# Editing a nanobody against a DUF4288 protein

The starting design is a 120-residue nanobody (VHH) modelled against the strands of a DUF4288 domain-containing protein from Pseudomonadota. All structures and binding outcomes here are computational predictions, not measurements.

Target: MPLEQHIYEFSLYNSEVRDLIQAGERHNQLDDGWADQRYIQVRAQDEAKAKTEIERRYPERKGYVYSSVIKFDD

Starting nanobody: EVQLAESGGGLVEPGGSLRLSCAASGRTSSIDLMGWGRQAPGKQRELVATIKRDGSALYVDSVKGRFTISRDNAKNTVYLQMNSLKPEDTAVYYCNAATEVAPGEYTRSWGQGTQVTVSS

A model of the two together, with the target as the first chain:
């Protein structure tokens, strides 16, 4: 089994929050910061496993929009 | 809240070296990571290297072994030593400072950028 892991950094925002903030309103559960890009680091063996893990936490069906991913090597 | 000022860019021949510097001011106590990104003509801005307060660094594959990131916590300054430069390293290099808002979750502030051109 491969044991090597890497840091993957995803950038994403929440479109529901962004739309509400642009309309002069606030999301009832998510802070306003989700209208802007956030950067989430995930340690995983490959990009697919990293994506699976982060989508569990920030699912696209809940309005999260993934903009990019960067792989860092230690 | 955080202001970033880059310097050290310029024109250099292939195989040459440059050292970039970036000083942070403002709410510097909130900075957890510092780093560098770059944007080549016609491309999206991409992260290149990032460094924690303890000095541990991460690099993308394309620069690993050629670039070294370091920071001076007392001066709130991050450096990028760029060696063995190639024409594909030509880009505007942007400093960034990141604040951890939850475990593994960051917001980033970006500087104005400094041009690096690698050409014969």
């Amino acid at each position: 089994m491969p044991l090597e892991q890497h840091i993957y950094e995803f950038s994403l925002y929440n479109s529901e929050v962004r739309d509400l903030i642009q309309a002069g309103e606030r999301h009832n559960q998510l802070d306003d910061g989700w209208a802007d890009q956030r950067y989430i680091q995930v340690r995983a063996q490959d990009e697919a496993k990293a994506k699976t893990e982060i989508e569990r936490r920030y699912p696209e069906r809940k309005g999260y929009v993934y903009s990019s991913v960067i792989k860092f090597d230690d | 809240e955080v202001q970033l000022a880059e310097s050290g860019g310029g024109l250099v021949e292939p195989g040459g070296s440059l050292r970039l510097s970036c000083a942070a001011s403002g709410r510097t106590s909130s900075i957890d990571l510092m780093g560098w990104g770059r944007q080549a003509p016609g491309k999206q801005r991409e992260l290149v290297a990032t460094i924690k307060r303890d000095g541990s660094a991460l690099y993308v594959d394309s620069v690993k072994g050629r670039f070294t990131i370091s920071r001076d916590n007392a001066k709130n300054t991050v450096y990028l030593q760029m060696n063995s430069l190639k024409p594909e390293d030509t880009a505007v290099y942007y400093c960034n400072a990141a604040t951890e808002v939850a475990p593994g979750e960051y917001t980033r502030s970006w500087g104005q950028g400094t041009q690096v051109t690698v050409s014969s």

Numbering runs sequentially along each chain, without an antibody scheme. The nanobody sits on two patches. At one, its L47, T50, L58 and V60 gather around target F72, while its Y59 and K64 hydrogen-bond to the backbone of target D73 and D74, respectively. At the other, CDR3 lies along the target strand from R38 to Q41, and binder E105 and R108 form salt bridges with target R38 and E9.

## Y59I and R108Y

Binder Y59 shares a backbone hydrogen bond with target D73, and R108 pairs with target E9 while resting on Y39. The mutant ranks far worse than the start, which remains the reference, the design on which edits are made. It has no reliable pose. Losing the salt bridge may contribute, but the edits are not separated.

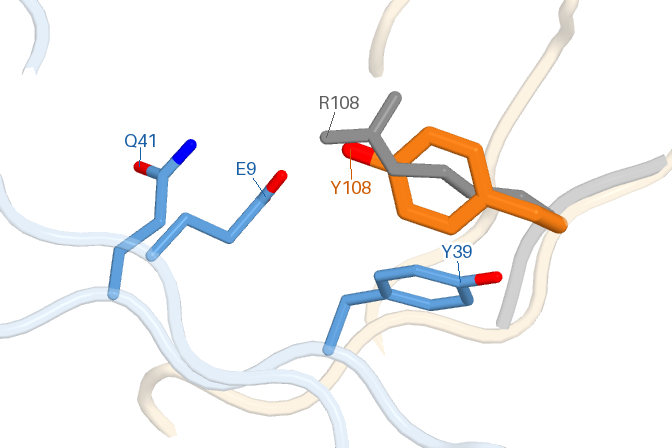
R108Y laid onto the reference pose near target E9, Y39 and Q41, with the old side chain gray, the new one orange and target residues blue. Here and below, any dashes link polar atoms that lie close in one sampled model; a bond that most other predictions lack is treated as absent in the text.

## Y106V

In CDR3, Y106 bonds backbone to backbone with target Y39 and lies against Q41. Valine is predicted to diminish binding sharply. The nanobody's placement becomes uncertain, perhaps because a short side chain cannot cover the surface that the ring does.

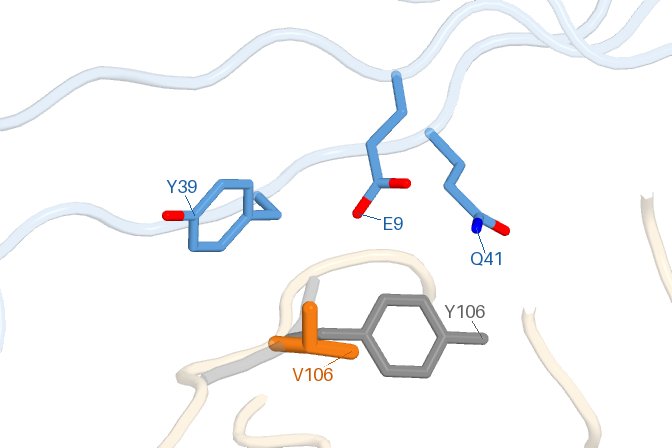
Y106V beside target E9, Y39 and Q41.

## Y59V and Y106L

Both binder tyrosines make backbone hydrogen bonds, Y59 to target D73 and Y106 to target Y39. The modelled interaction gets weaker. Either lost ring could matter, and there is no dependable pose to inspect.

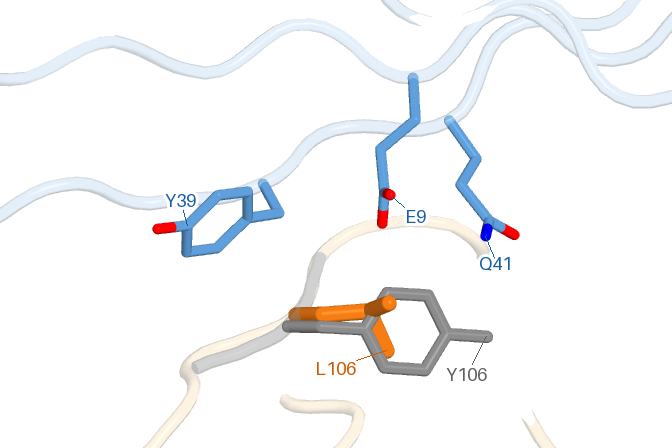
Y106L with target E9, Y39 and Q41.

## L33S and L58I

L33 in CDR1 grazes target Q41, while L58 in CDR2 nestles against target I7, F72 and D74. This pair ranks far worse. No clear binding mode emerges; L58's closer involvement makes its replacement the likelier cause.

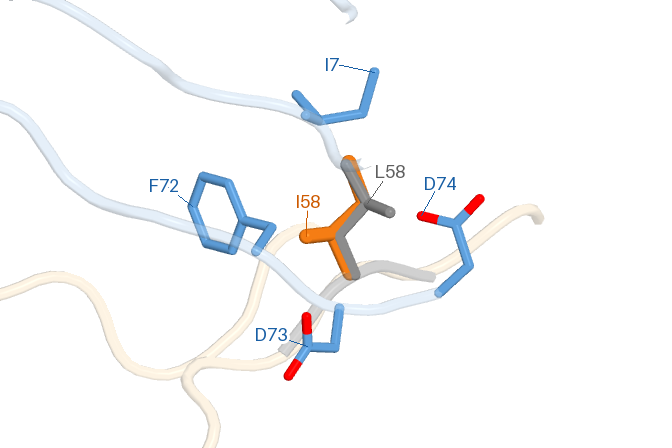
L58I overlaid on the reference pose by target I7, F72, D73 and D74.

## T50D and L58F

Binder T50 and L58 both touch target F72. With these edits the modelled interaction gets much weaker. The pose is unresolved, but a charge and a bulkier neighbor could each disturb the nonpolar cluster.

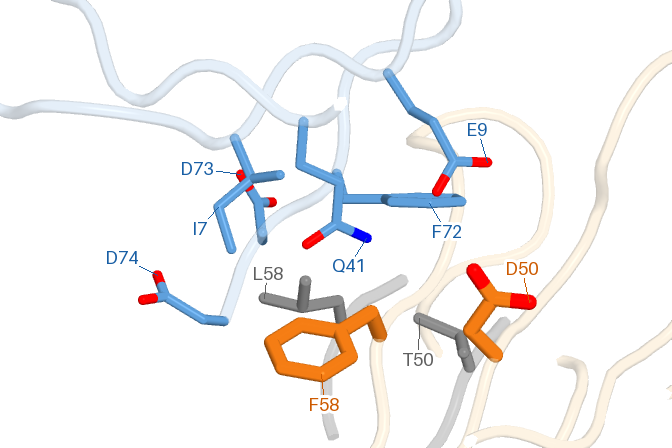
T50D and L58F amid target I7, E9, F72 and D74.

## L58D

This edit puts a carboxylate where binder leucine meets target I7, F72 and D74. The mutant ranks worse and cannot be placed reliably. Aspartate probably sacrifices hydrophobic contact and may be repelled by the target's acidic end.

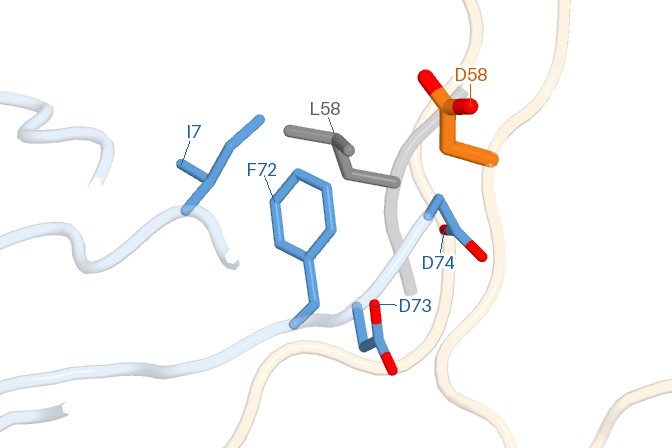
L58D near target I7, F72, D73 and D74.

## Y106H

Histidine replaces the binder tyrosine that contacts target Y39 and Q41. Predicted binding diminishes greatly. No settled pose results, suggesting that a smaller, more polar ring cannot stand in for tyrosine.

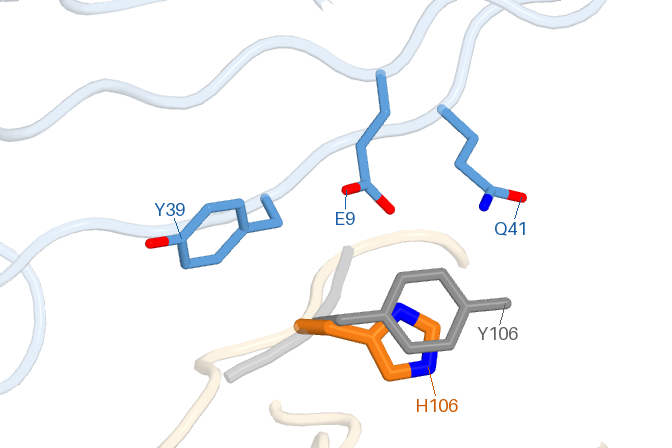
Y106H alongside target E9, Y39 and Q41.

## E105Q

Binder E105 forms a salt bridge with target R38, leans on I40 and hydrogen-bonds to target Y58. With glutamine, the modelled interaction gets stronger, and this mutant becomes the reference. Q105 hydrogen-bonds to target R38 and Y58, stays against R38 and I40, and also reaches W34. A neutral amide may settle more easily into this partly hydrophobic site while still satisfying its polar groups.

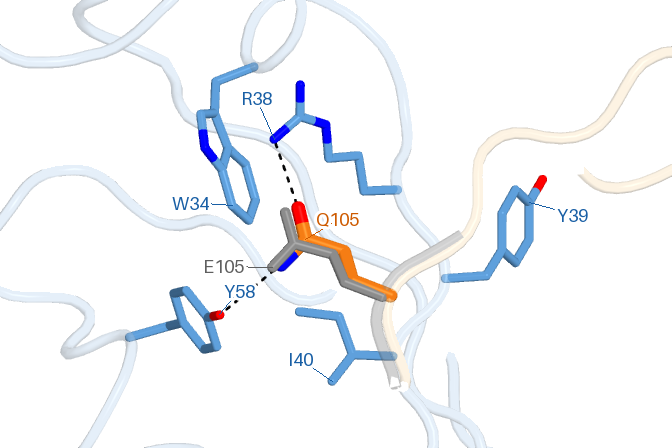
E105Q among target W34, R38, I40 and Y58.

## T107I

Binder T107 only brushes target R38. Isoleucine is predicted to boost binding and joins E105Q in the reference. I107 lies against R38, plausibly because its larger hydrocarbon surface suits the arginine's aliphatic stem.

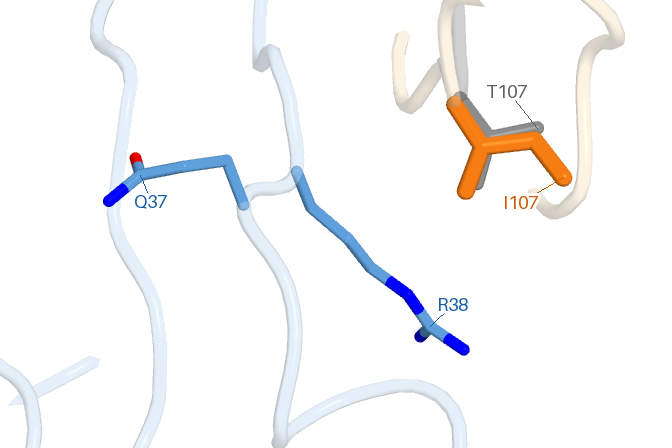
T107I next to target Q37 and R38.

## Y106V and I107L

Binder Y106 contacts target Y39 and Q41, and I107 rests on target R38. The mutant ranks far worse, with no trustworthy pose. Y106V, already costly alone, may be explanation enough.

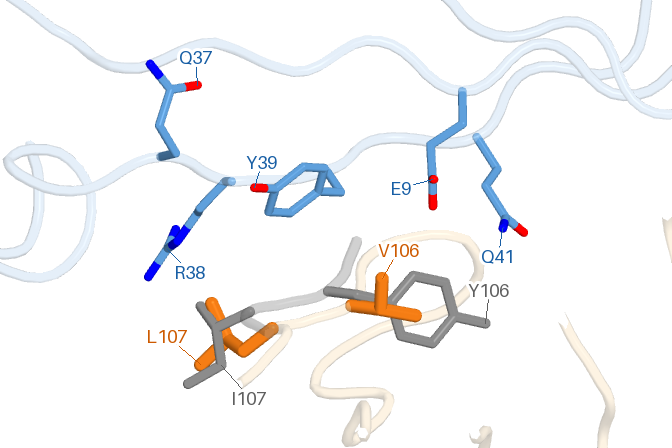
Y106V and I107L with target E9, Q37, R38, Y39 and Q41.

## Y106L

Here the only edit is to binder Y106, which bonds to target Y39 and covers Q41. The modelled interaction weakens. L106 keeps the backbone bond but leans on Y39 instead of Q41, and binder G104 loses its backbone bond to target Q41. The tyrosine ring thus appears to help hold the loop along the strand.

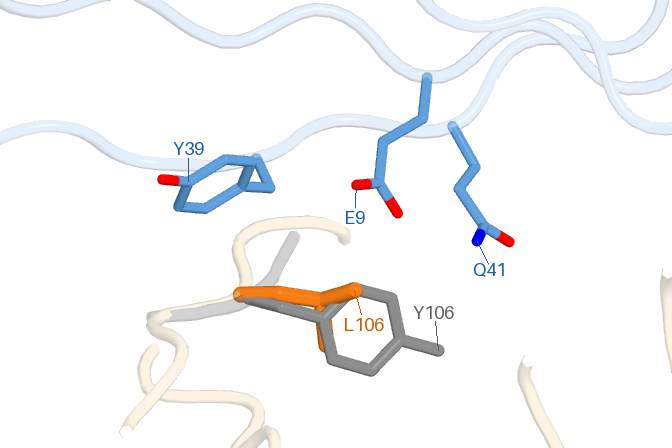
Y106L near target E9, Y39 and Q41.

## A57T and L58I

Binder A57 makes no consistent contact, whereas L58 touches target I7, F72 and D74. The edits are predicted to diminish binding severely. T57 gains no lasting contact, and I58 retains only F72. Branching nearer the backbone may fit poorly here, though A57T could also contribute.

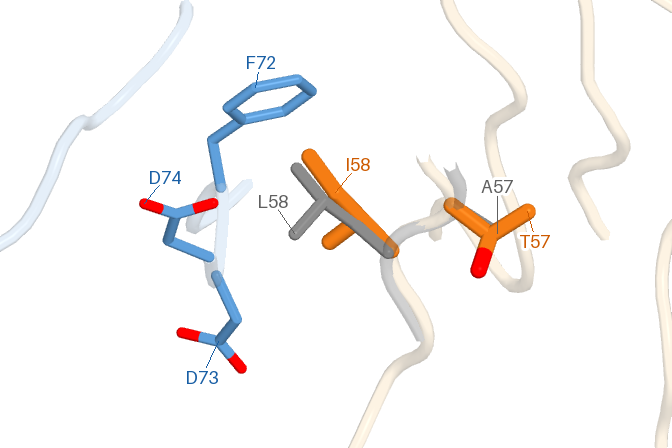
A57T and L58I by target F72, D73 and D74, with the reference binder laid onto the new pose.

## V101R and R108F

In the reference, V101 skims target R38, and R108 engages target E9 and Y39. The mutant ranks far worse. Its placement is unclear, but the edits remove a salt bridge and may bring a positive charge near target R38.

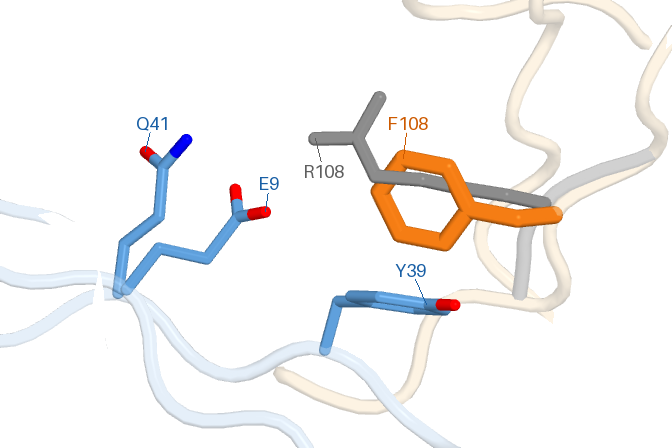
R108F superimposed on the reference pose near target E9, Y39 and Q41.

## Q105I

Binder Q105 sits against target W34, R38 and I40, hydrogen-bonding to R38 and target Y58. Isoleucine makes the modelled interaction weaker. It still touches R38 and I40 but loses W34 and the hydrogen bonds, suggesting that this site prefers a polar tip.

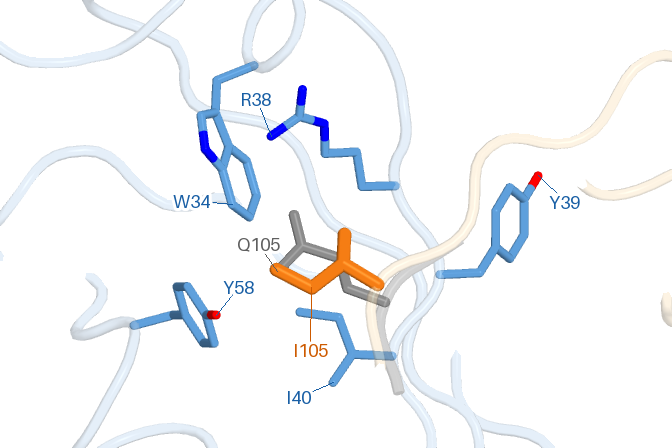
Q105I among target W34, R38, I40 and Y58.

## L58W and I107E

Binder L58 fits against target I7, F72 and D74, and I107 against target R38. Predicted binding diminishes steeply. Without a credible pose the cause stays open, although tryptophan may be too bulky for the leucine's place.

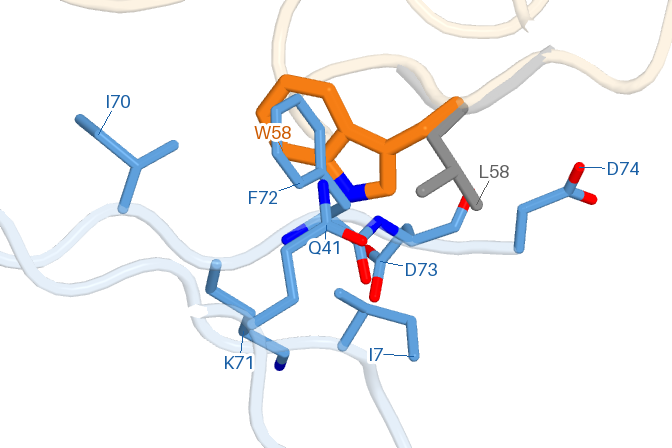
L58W laid onto the reference pose beside target I7 and I70 through D74.

## T50D

Binder T50, which touches target F72, now changes alone. The mutant ranks worse. D50 loses that contact and sits near target E9, so charge repulsion probably adds to poorer packing.

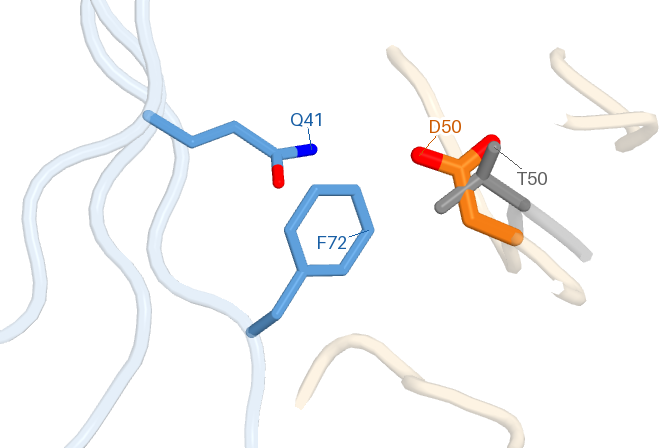
T50D with target Q41 and F72.

## L58I and G104I

Binder L58 belongs to the cluster around target F72, and G104 shares a backbone hydrogen bond with target Q41. The modelled interaction becomes far weaker, and no firm pose emerges. Every mutant carrying L58I so far fares badly, but none isolates it.

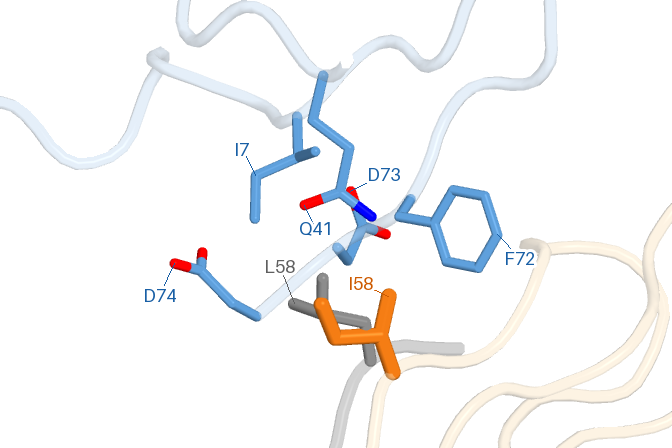
L58I near target I7, Q41, F72, D73 and D74.

## L58K and Y59L

Binder L58 contacts target I7, F72 and D74, while Y59 bonds to the backbone of target D73. Together the edits rank far worse. K58 only grazes target D73 and D74, and L59 loses the backbone bond. Binder V60 also leaves target F72, and Q105 leaves target W34, suggesting that disturbing CDR2 unsettles both patches.

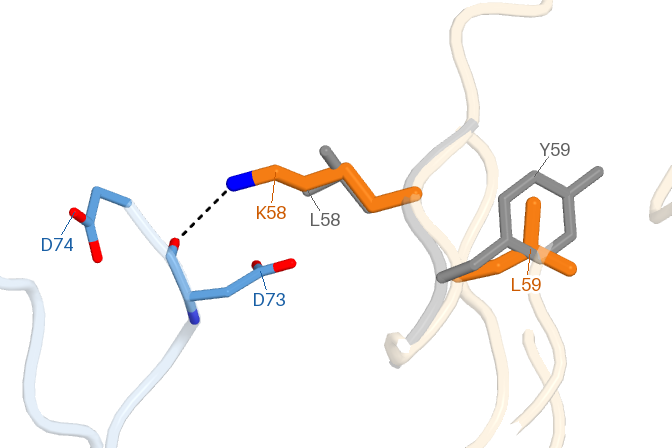
L58K and Y59L by target D73 and D74, with the reference binder overlaid on the new pose.

## G104N and Q105D

Binder G104 bonds to the backbone of target Q41, and Q105 contacts target W34, R38, I40 and Y58. The pair is predicted to boost binding and is carried forward. N104 keeps the backbone bond and adds packing against Q41. D105 forms a salt bridge with R38 and touches I40, giving up W34 and Y58. The new contacts may outweigh those losses, but neither edit can be credited alone.

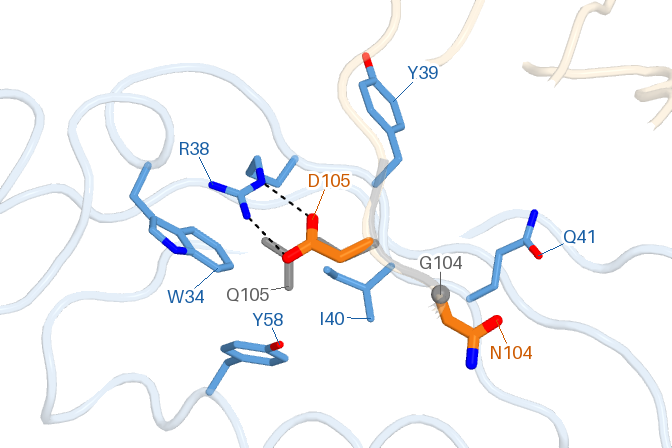
G104N and Q105D with target W34, R38, I40, Q41 and Y58.

## G104N, Q105D and T107I combined

The best design differs from the start by G104N, E105D and T107I and ranks far better. Its interface is predicted with moderate confidence.

Final nanobody: EVQLAESGGGLVEPGGSLRLSCAASGRTSSIDLMGWGRQAPGKQRELVATIKRDGSALYVDSVKGRFTISRDNAKNTVYLQMNSLKPEDTAVYYCNAATEVAPNDYIRSWGQGTQVTVSS

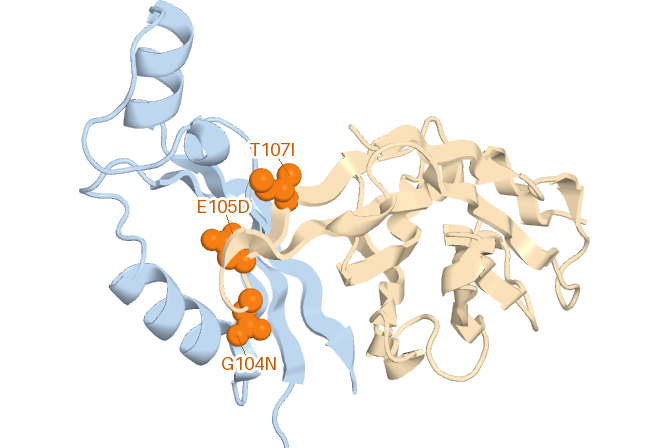
The whole final complex, with the target pale blue, the binder pale orange and side chains that differ from the start as orange spheres.

## What this target wants

The predictions favor an uncharged, closely fitting surface around target F72, built from binder L47, T50, L58 and V60, with Y59 and K64 holding the nearby target backbone. Aspartate at binder position 50 or 58 is unfavorable on its own. Every other replacement of L58 also ranks worse, though always alongside a second edit.

In CDR3, they favor backbone pairing with target Y39 and Q41, supported by tyrosine at 106 rather than valine, leucine or histidine. Position 105 suits a polar side chain that engages target R38: glutamine, or aspartate together with N104. Isoleucine is preferred to threonine at 107, although its contact with R38 is not a firm feature of the final interface. Keeping binder R108 opposite target E9 looks prudent, on the evidence of paired edits only.